The target is the FlgN protein from Eubacteriales, possibly just one domain of it.

Target sequence: MDNQNGTTDLLEEFAASIEQLAHTIEGIARLEEEKAETASLGYHDRMDGILKREQVYILKLRGLEQKRLRLAEAMGWKGLTFRQILSQSTPEQAGRLSPLFTGLDSQIKHLREVKDTAERMIQVRLREFNMILSNTTGGGCDENGVPVKGPSSFFHDRYV

Starting nanobody, numbered sequentially along the chain: QVQLQESGGGLVQAGGSLKLSCTASGLTISEYNVGWFRQIARKKREFVASINSSDGSTNYLDSVKGRFIISRDDAKNTLYLQMNSLKPEDTAVYYCAAWAVTDPSGRFGLTVYWGQGTQVTVSS

A model of the two together, with the target as the first chain:
């Protein structure tokens, strides 16, 4: 096995960073569900608190990603995809990392689905409101008046 | 059906040599990471040596480096471990392994095949 303490310690630190990333993304998915419910019910005063918590998660993800990159470089995995890391690992290393990479990938996919659902729900309400206004007067709300954005671009580019 | 079959184990005096063989059927060893592991009674299986499928690089457990030589013969679909300068501490059941990342969409699966093991006993 790895009989150097430094290599074994680095593998466990890398594994922990992947686990922490997955856990943090899971937390963001729950927050996105809360954000979508709050927006659909019109509770604007609660939205500020949700967005502030989102910023805390984004800063945490940035720190964890930087830690992952440093640890990957120290392991000799600079610039490698997760599949490439597994292909270069022993079965013991790969057995440790495979379920963690699977878990992270699943949480990223889950977060994407949560965001897609929230966007659809908000667009349905906007269309209903605009139809009512158009049927009575022909006037309507500007679609620019309904915020539907989240922090999705950072996650997409970094982990897919 | 995938099968890895080890041979070449046995009893040898300290300082002696053995050559282990592992013949594969049902897979092409050049497409897999391949290696040797060993298990001393009541301990976890430990890594001994490997050949990486992507670049052919070899890795060794520090305590066997310079004494053990891993090699493969792709035409015979066979992996070898030449063990020199054997010590009583090398006494173990030696296992051949082949592993690769499976490529299911959206998953990071790992396929590992193990042999049945061959006993190596080094007497003082």
């Amino acid at each position: 096995m790895d009989n150097q303490n430094g290599t074994t310690d680095l593998l466990e630190e890398f594994a922990a960073s992947i686990e922490q990333l997955a856990h943090t993304i899971e937390g963001i998915a729950r927050l996105e569900e809360e954000k979508a419910e709050t927006a659909s019910l019109g509770y604007h005063d609660r939205m500020d608190g949700i967005l502030k918590r989102e910023q805390v998660y984004i800063l945490k993800l940035r720190g964890l990603e930087q830690k992952r990159l440093r640890l990957a470089e120290a392991m000799g995995w600079k610039g490698l995809t997760f599949r490439q890391i597994l292909s270069q690992s022993t079965p013991e290393q790969a057995g440790r990392l495979s379920p963690l990479f699977t878990g992270l990938d699943s949480q990223i996919k889950h977060l994407r689905e949560v965001k897609d659902t929230a966007e659809r729900m908000i667009q349905v309400r906007l269309r209903e409101f605009n139809m009512i206004l158009s049927n009575t007067t022909g006037g309507g709300c500007d679609e620019n008046g309904v915020p539907v954005k989240g922090p999705s671009s950072f996650f997409h580019d970094r982990y897919v | 059906q995938v099968q890895l079959q080890e041979s070449g184990g046995g009893l040898v005096q300290a300082g002696g040599s053995l050559k282990l063989s592992c013949t594969a059927s049902g897979l092409t060893i050049s497409e897999y990471n391949v290696g040797w592991f060993r298990q001393i009674a009541r301990k976890k299986r430990e890594f001994v040596a490997s050949i990486n499928s992507s670049d052919g690089s070899t890795n060794y457990l520090d305590s066997v480096k310079g004494r053990f030589i891993i090699s493969r013969d792709d035409a015979k679909n066979t992996l070898y471990l030449q063990m020199n300068s054997l010590k009583p501490e090398d006494t173990a059941v030696y296992y051949c392994a082949a592993w690769a990342v499976t490529d299911p969409s959206g998953r990071f699966g790992l396929t590992v095949y193990w042999g049945q093991g061959t006993q190596v006993t080094v007497s003082s």

All structures and changes in binding described here were predicted by computer, and none was measured in a lab.

The first design combined D103S, G106I, F108I and V112I, all in CDR3, and was predicted to bind worse than the start. The binder's D103 had formed a salt bridge with target R83, and its F108 had nestled among target F82, R83, L86, F101 and D105. Binder G106 and V112 had only grazed target D105 and P91. The variant had no reliable pose. Losing the charge or the aromatic ring could explain that, but the swaps could not be judged separately.

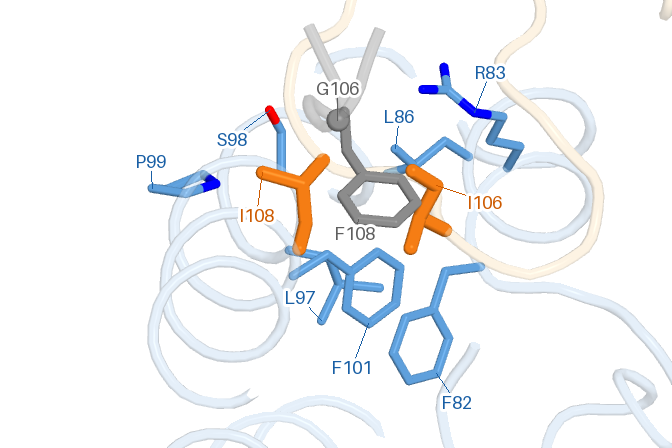
F108I and G106I laid onto the earlier pose near target F82, R83, L86 and F101, with old side chains gray, new ones orange and target residues blue. Throughout, dashed lines are the polar contacts of just the one model drawn; the text counts only contacts that most of the models share.

Next came E31D in CDR1 with A100K, P104Y and F108Y in CDR3. Predicted affinity rose, and this became the working design. Binder positions 31, 100 and 104 made no steady contact before or after. The new Y108 still lay against target F82, L86 and F101, now packed on S98 and T102 in place of R83 and D105, and moved its backbone hydrogen bond from target S98 to T102.

Its neighbors adjusted too. The backbone of binder S105 gained a hydrogen bond to target K109, binder L110 reached target P91, and binder R107 traded a backbone bond to target R83 for packing on T102. The loop seemed to have settled differently, though no single swap could take the credit.

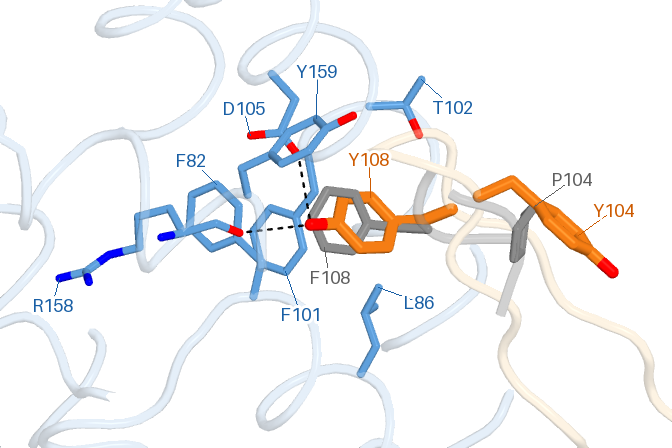
F108Y and P104Y, with target residues including F82, L86, F101 and T102.

V112H, alone in CDR3, ranked far lower. The valine had rested on target P91, a helical residue whose ring offers a small nonpolar surface. With histidine, no trustworthy pose emerged, suggesting that a larger, more polar side chain fits this spot poorly.

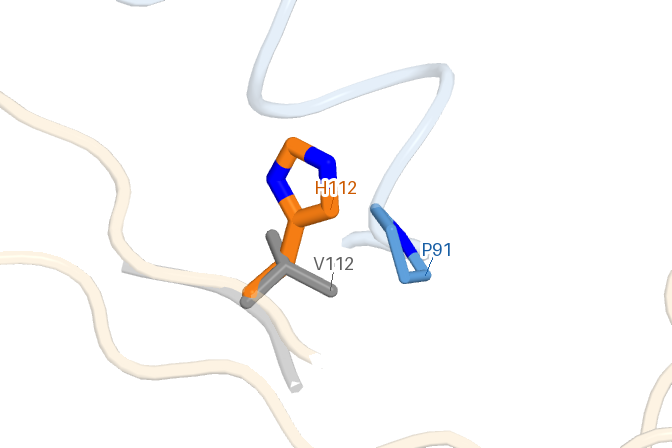
V112H beside target P91.

The CDR3 swap G109K outperformed the working design in silico and was kept. The glycine had brushed target S98, while the lysine had no lasting contact at all, so the contacts did not explain the gain. Replacing a flexible glycine may have steadied the loop.

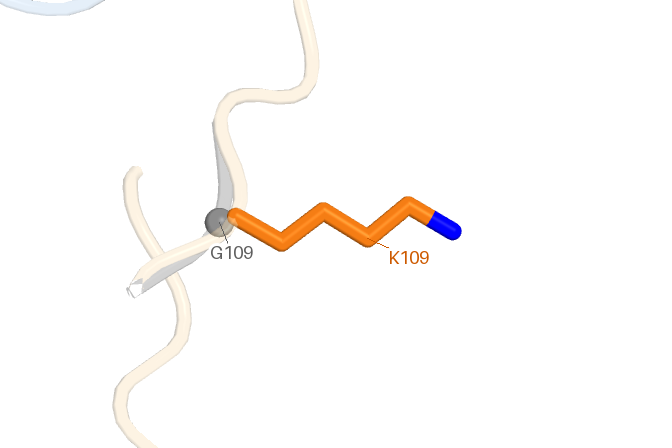
G109K, with no target residue close enough to be drawn.

With S105N, Y108W and V112R together in CDR3, predicted affinity fell sharply. Binder S105 had held target K109 through its backbone, Y108 had filled the patch around target F82, L86 and F101, and V112 had covered target P91. The variant could not be placed with confidence. Tryptophan may have been too bulky, and arginine on a proline echoed the earlier histidine, but the cause remained uncertain.

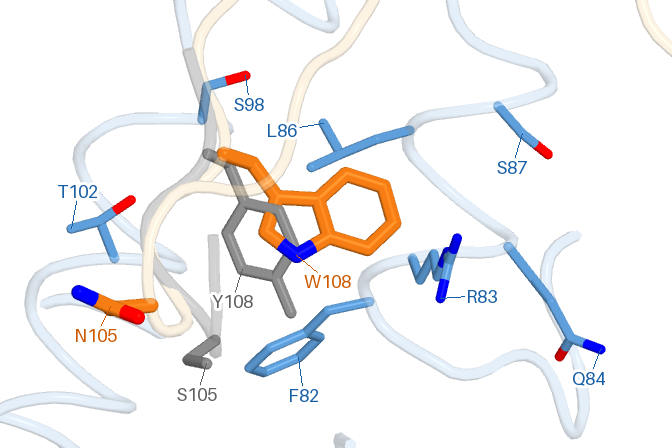
Y108W and S105N laid onto the earlier pose, near target F82, R83, L86, S98 and T102.

R107H, also in CDR3, was predicted to bind better and joined the working design. Both the arginine and the histidine packed on target T102, so the partner was unchanged. A compact ring might make that contact with less loss of freedom than a long, flexible chain.

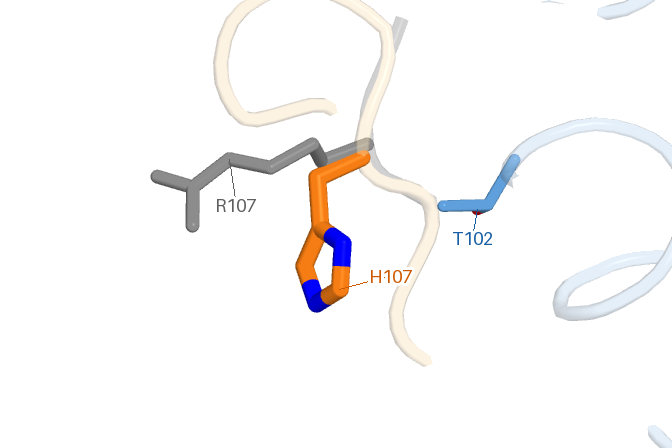
R107H next to target T102.

The design carrying Y108A was far inferior by the score. The binder's tyrosine had touched target F82, R83, L86, S98 and F101, and alanine left no dependable pose. Alanine could in principle still make the backbone hydrogen bond to target T102, so the loss pointed to the ring and its coverage of this largely hydrophobic patch between helices.

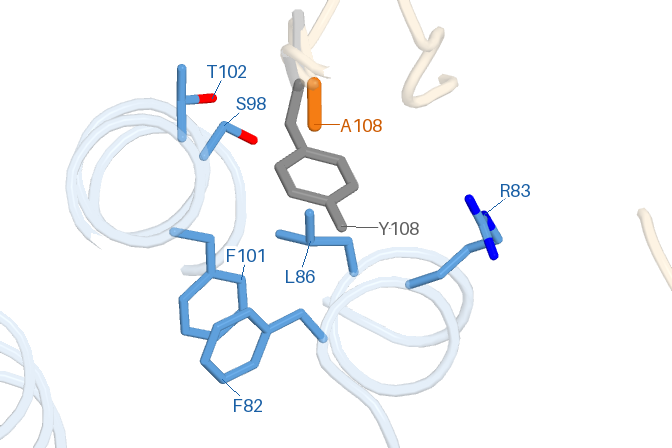
Y108A laid onto the earlier pose, facing target F82, R83, L86, S98, F101 and T102.

The CDR3 trio W99Y, G106E and Y108P underperformed heavily in silico. Binder W99 had hydrogen-bonded to the backbone of target S89 and packed on T90 and P91, where a target loop runs into a helix. Binder G106 had skimmed target T102, D105 and K109. No convincing pose survived. Losing the ring at 108 might have been enough, and proline also restricts the backbone, so this said little about the other swaps.

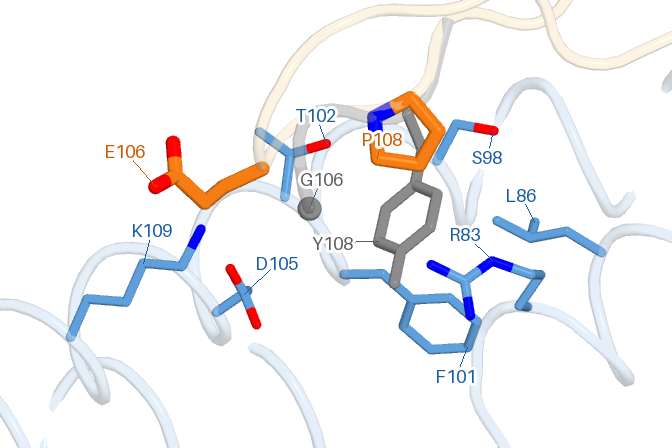
Y108P and G106E laid onto the earlier pose, near target L86, F101, T102, D105 and K109.

V101H in CDR3 was predicted to bind much worse. The binder's valine had packed on target L86, a simple pairing of aliphatic side chains next to the patch used by binder Y108. Histidine gave no reliable pose, perhaps because of its size, its polarity or both.

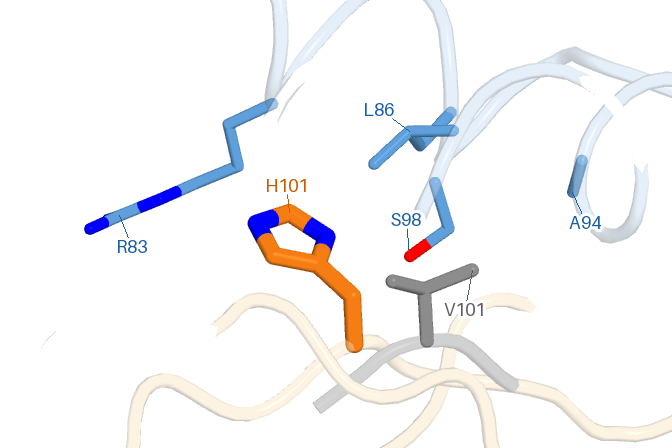
V101H among target R83, L86, A94 and S98.

At the same position, V101W also ranked far lower. Once more the valine's contact with target L86 gave way to an uncertain pose. Since tryptophan is largely hydrophobic, polarity alone was an unlikely explanation for both results, and a lack of room fitted better.

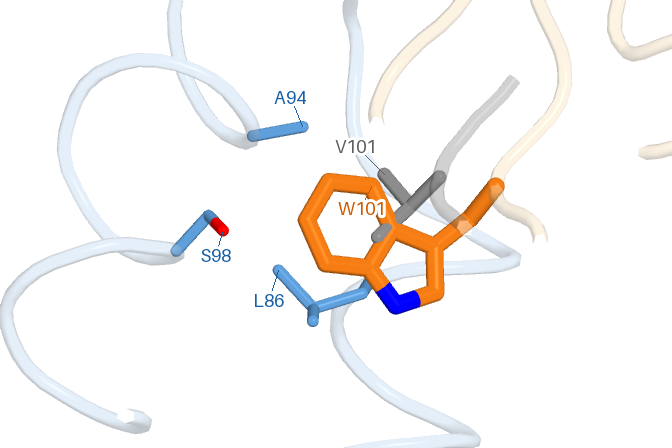
V101W with target L86, A94 and S98.

Predicted affinity fell with the CDR3 swap G106S. Where glycine had only skimmed the target, serine packed on target D105 and hydrogen-bonded to it. However, the neighboring binder S105 lost its backbone bond to target K109. Glycine may allow a loop shape that other residues disturb, so that a new hydrogen bond need not be a net gain.

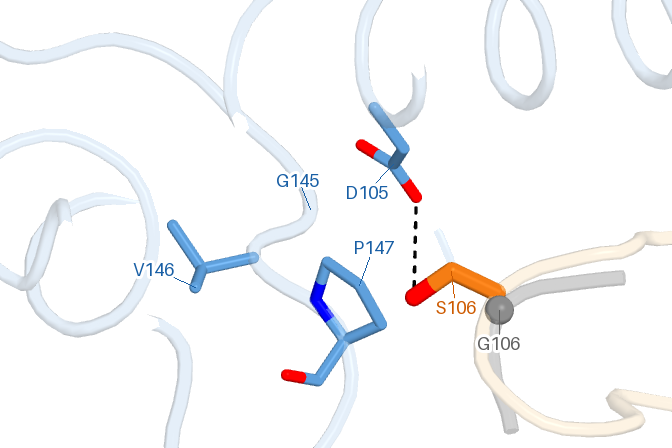
G106S near target D105, with the old binder laid onto the new pose.

A design with I29L in CDR1 and T102D and S105G in CDR3 ranked higher and became the working design. Binder positions 29 and 102 had no steady contact in either form. Binder G105 kept the hydrogen bond to target K109, as a backbone bond needs no side chain. The contacts therefore offered no reason for the gain, and none of the swaps was tested alone.

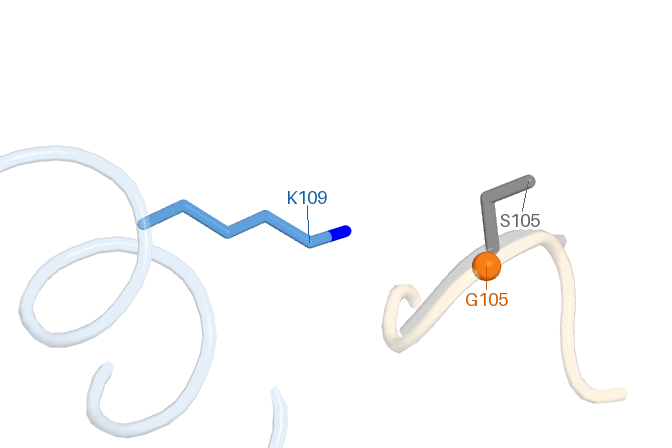
S105G beside target K109.

S54D in CDR2, with K100G and K109E in CDR3, was inferior by the score. The new aspartate came lightly against target S87, while binder positions 100 and 109 still had no steady partner. The design removed two positive charges, added two negative ones and put a glycine in the loop. Overall charge or flexibility may have mattered, but the contacts could not say.

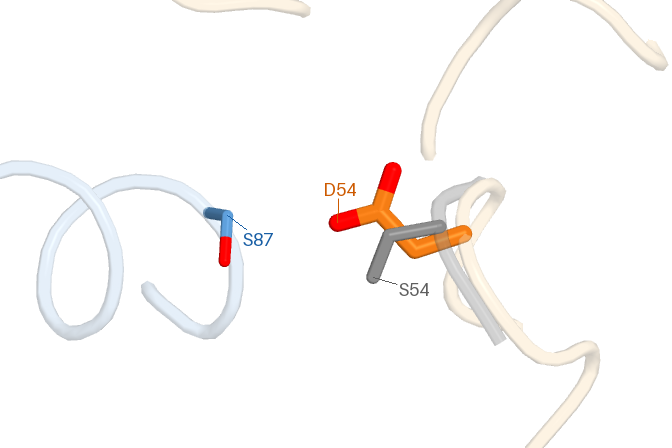
S54D near target S87.

V101W was then tried on the updated working design, and predicted affinity again dropped steeply. The valine had still been packed on target L86, and tryptophan again produced no credible pose. The changes elsewhere in the loop had apparently made no extra room.

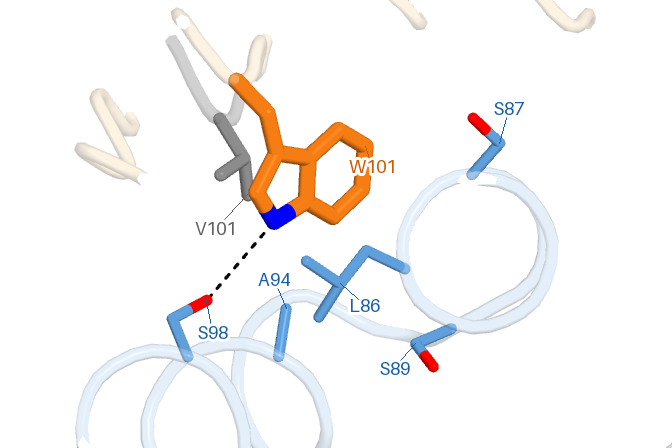
V101W with target L86, S87, S89, A94 and S98.

L29I, D31E, G105S and Y108F restored the starting residues at those CDR1 and CDR3 positions. This design ranked about level with the working design, which stayed in place. The CDR1 residues remained without steady contacts, and binder S105 kept the backbone bond to target K109. Binder F108 covered the same patch as tyrosine, added target R83 and retained the backbone bond to target T102. The tyrosine hydroxyl thus looked dispensable, although the other swaps could have masked an effect.

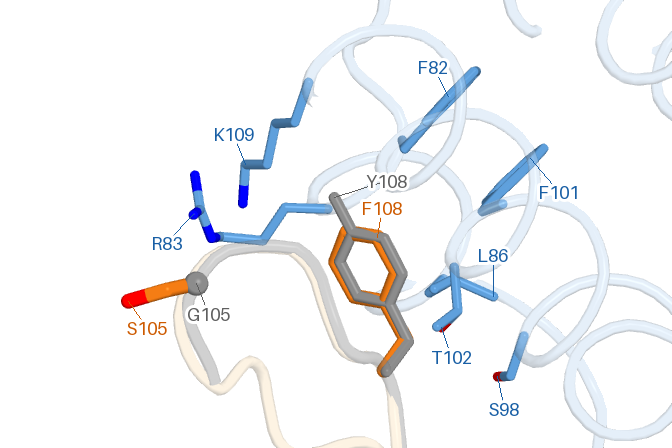
Y108F and G105S, with target F82, R83, L86, S98, F101, T102 and K109.

Y108L on its own was predicted to bind far worse. The tyrosine had spanned target F82, L86, S98 and F101, whereas leucine yielded no dependable pose. Being hydrophobic was apparently not enough here. The patch seemed to need the reach and flat face of a ring like that of tyrosine or phenylalanine.

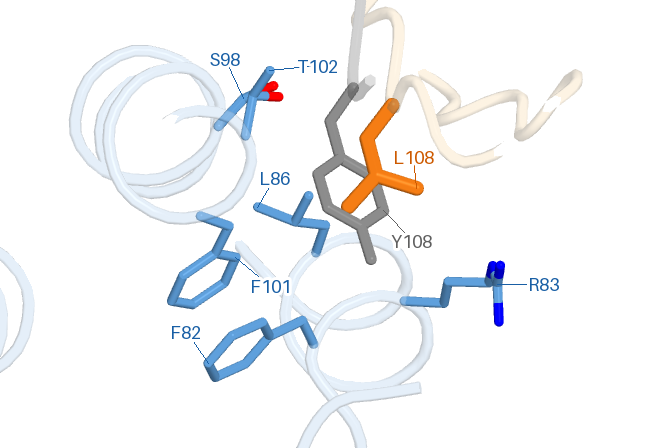
Y108L facing target F82, R83, L86, S98, F101 and T102.

N52K in CDR2, combined with V101W, H107Q and L110Y in CDR3, underperformed by a wide margin in silico. Binder N52 had hydrogen-bonded to the backbone of target S87, while V101, H107 and L110 had packed on target L86, T102 and A94, respectively. The variant could not be placed reliably. V101W had already done as much alone, so the other swaps could not be assessed.

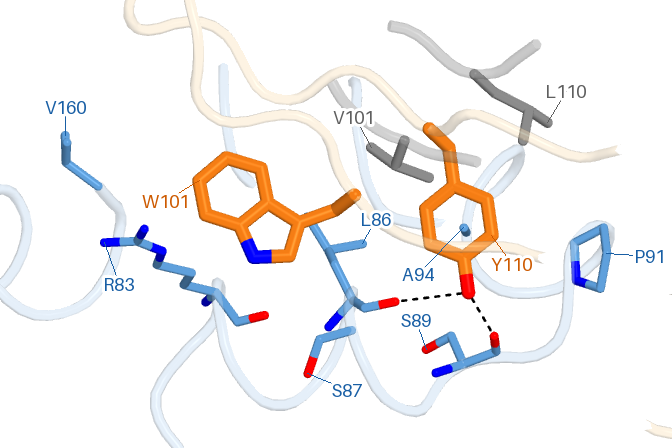
L110Y and V101W, with target residues including L86, P91 and A94.

The best design overall was the working design that carried I29L, E31D, A100K, T102D, P104Y, S105G, R107H, F108Y and G109K. It ranked far higher than the start, and its interface was predicted with confidence.

Its sequence: QVQLQESGGGLVQAGGSLKLSCTASGLTLSDYNVGWFRQIARKKREFVASINSSDGSTNYLDSVKGRFIISRDDAKNTLYLQMNSLKPEDTAVYYCAAWKVDDYGGHYKLTVYWGQGTQVTVSS

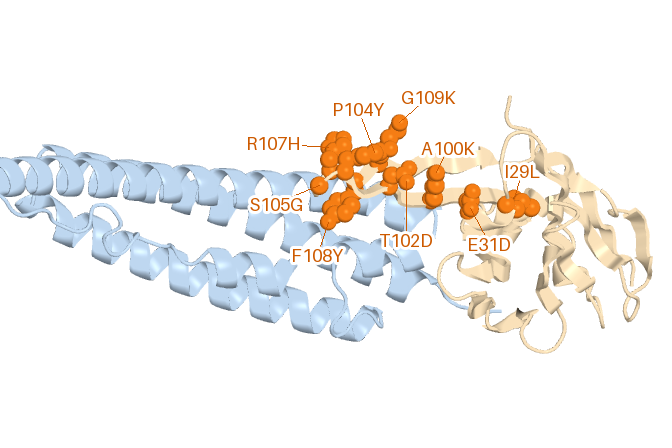
The whole final complex, with the target pale blue, the binder pale orange and side chains that differ from the start shown as orange spheres.

Against this target, the predictions favored a tyrosine or phenylalanine at binder position 108, lying across target F82, L86, S98 and F101. They also favored small, nonpolar valines at binder 101 and 112, against target L86 and P91. Glycine did better than serine at binder 106, and histidine better than arginine at 107. Binder 105 could be glycine or serine, since its backbone held target K109.

Other contacts in the best design were never tested singly. Binder W99 held the target's S89 to P91 stretch, with framework F37 and W114 also on P91, and binder L110 covered target A94. Binder N33 and N52 bonded to the backbone of target S87, while binder D103 and K44 formed salt bridges with target R83 and E92.

The predictions argued against replacing the ring at binder 108 with an aliphatic side chain, putting bulky rings at 101, or placing a large polar residue at 112. The gains came in designs that preserved this core and changed the residues around it, often ones with no steady target contact.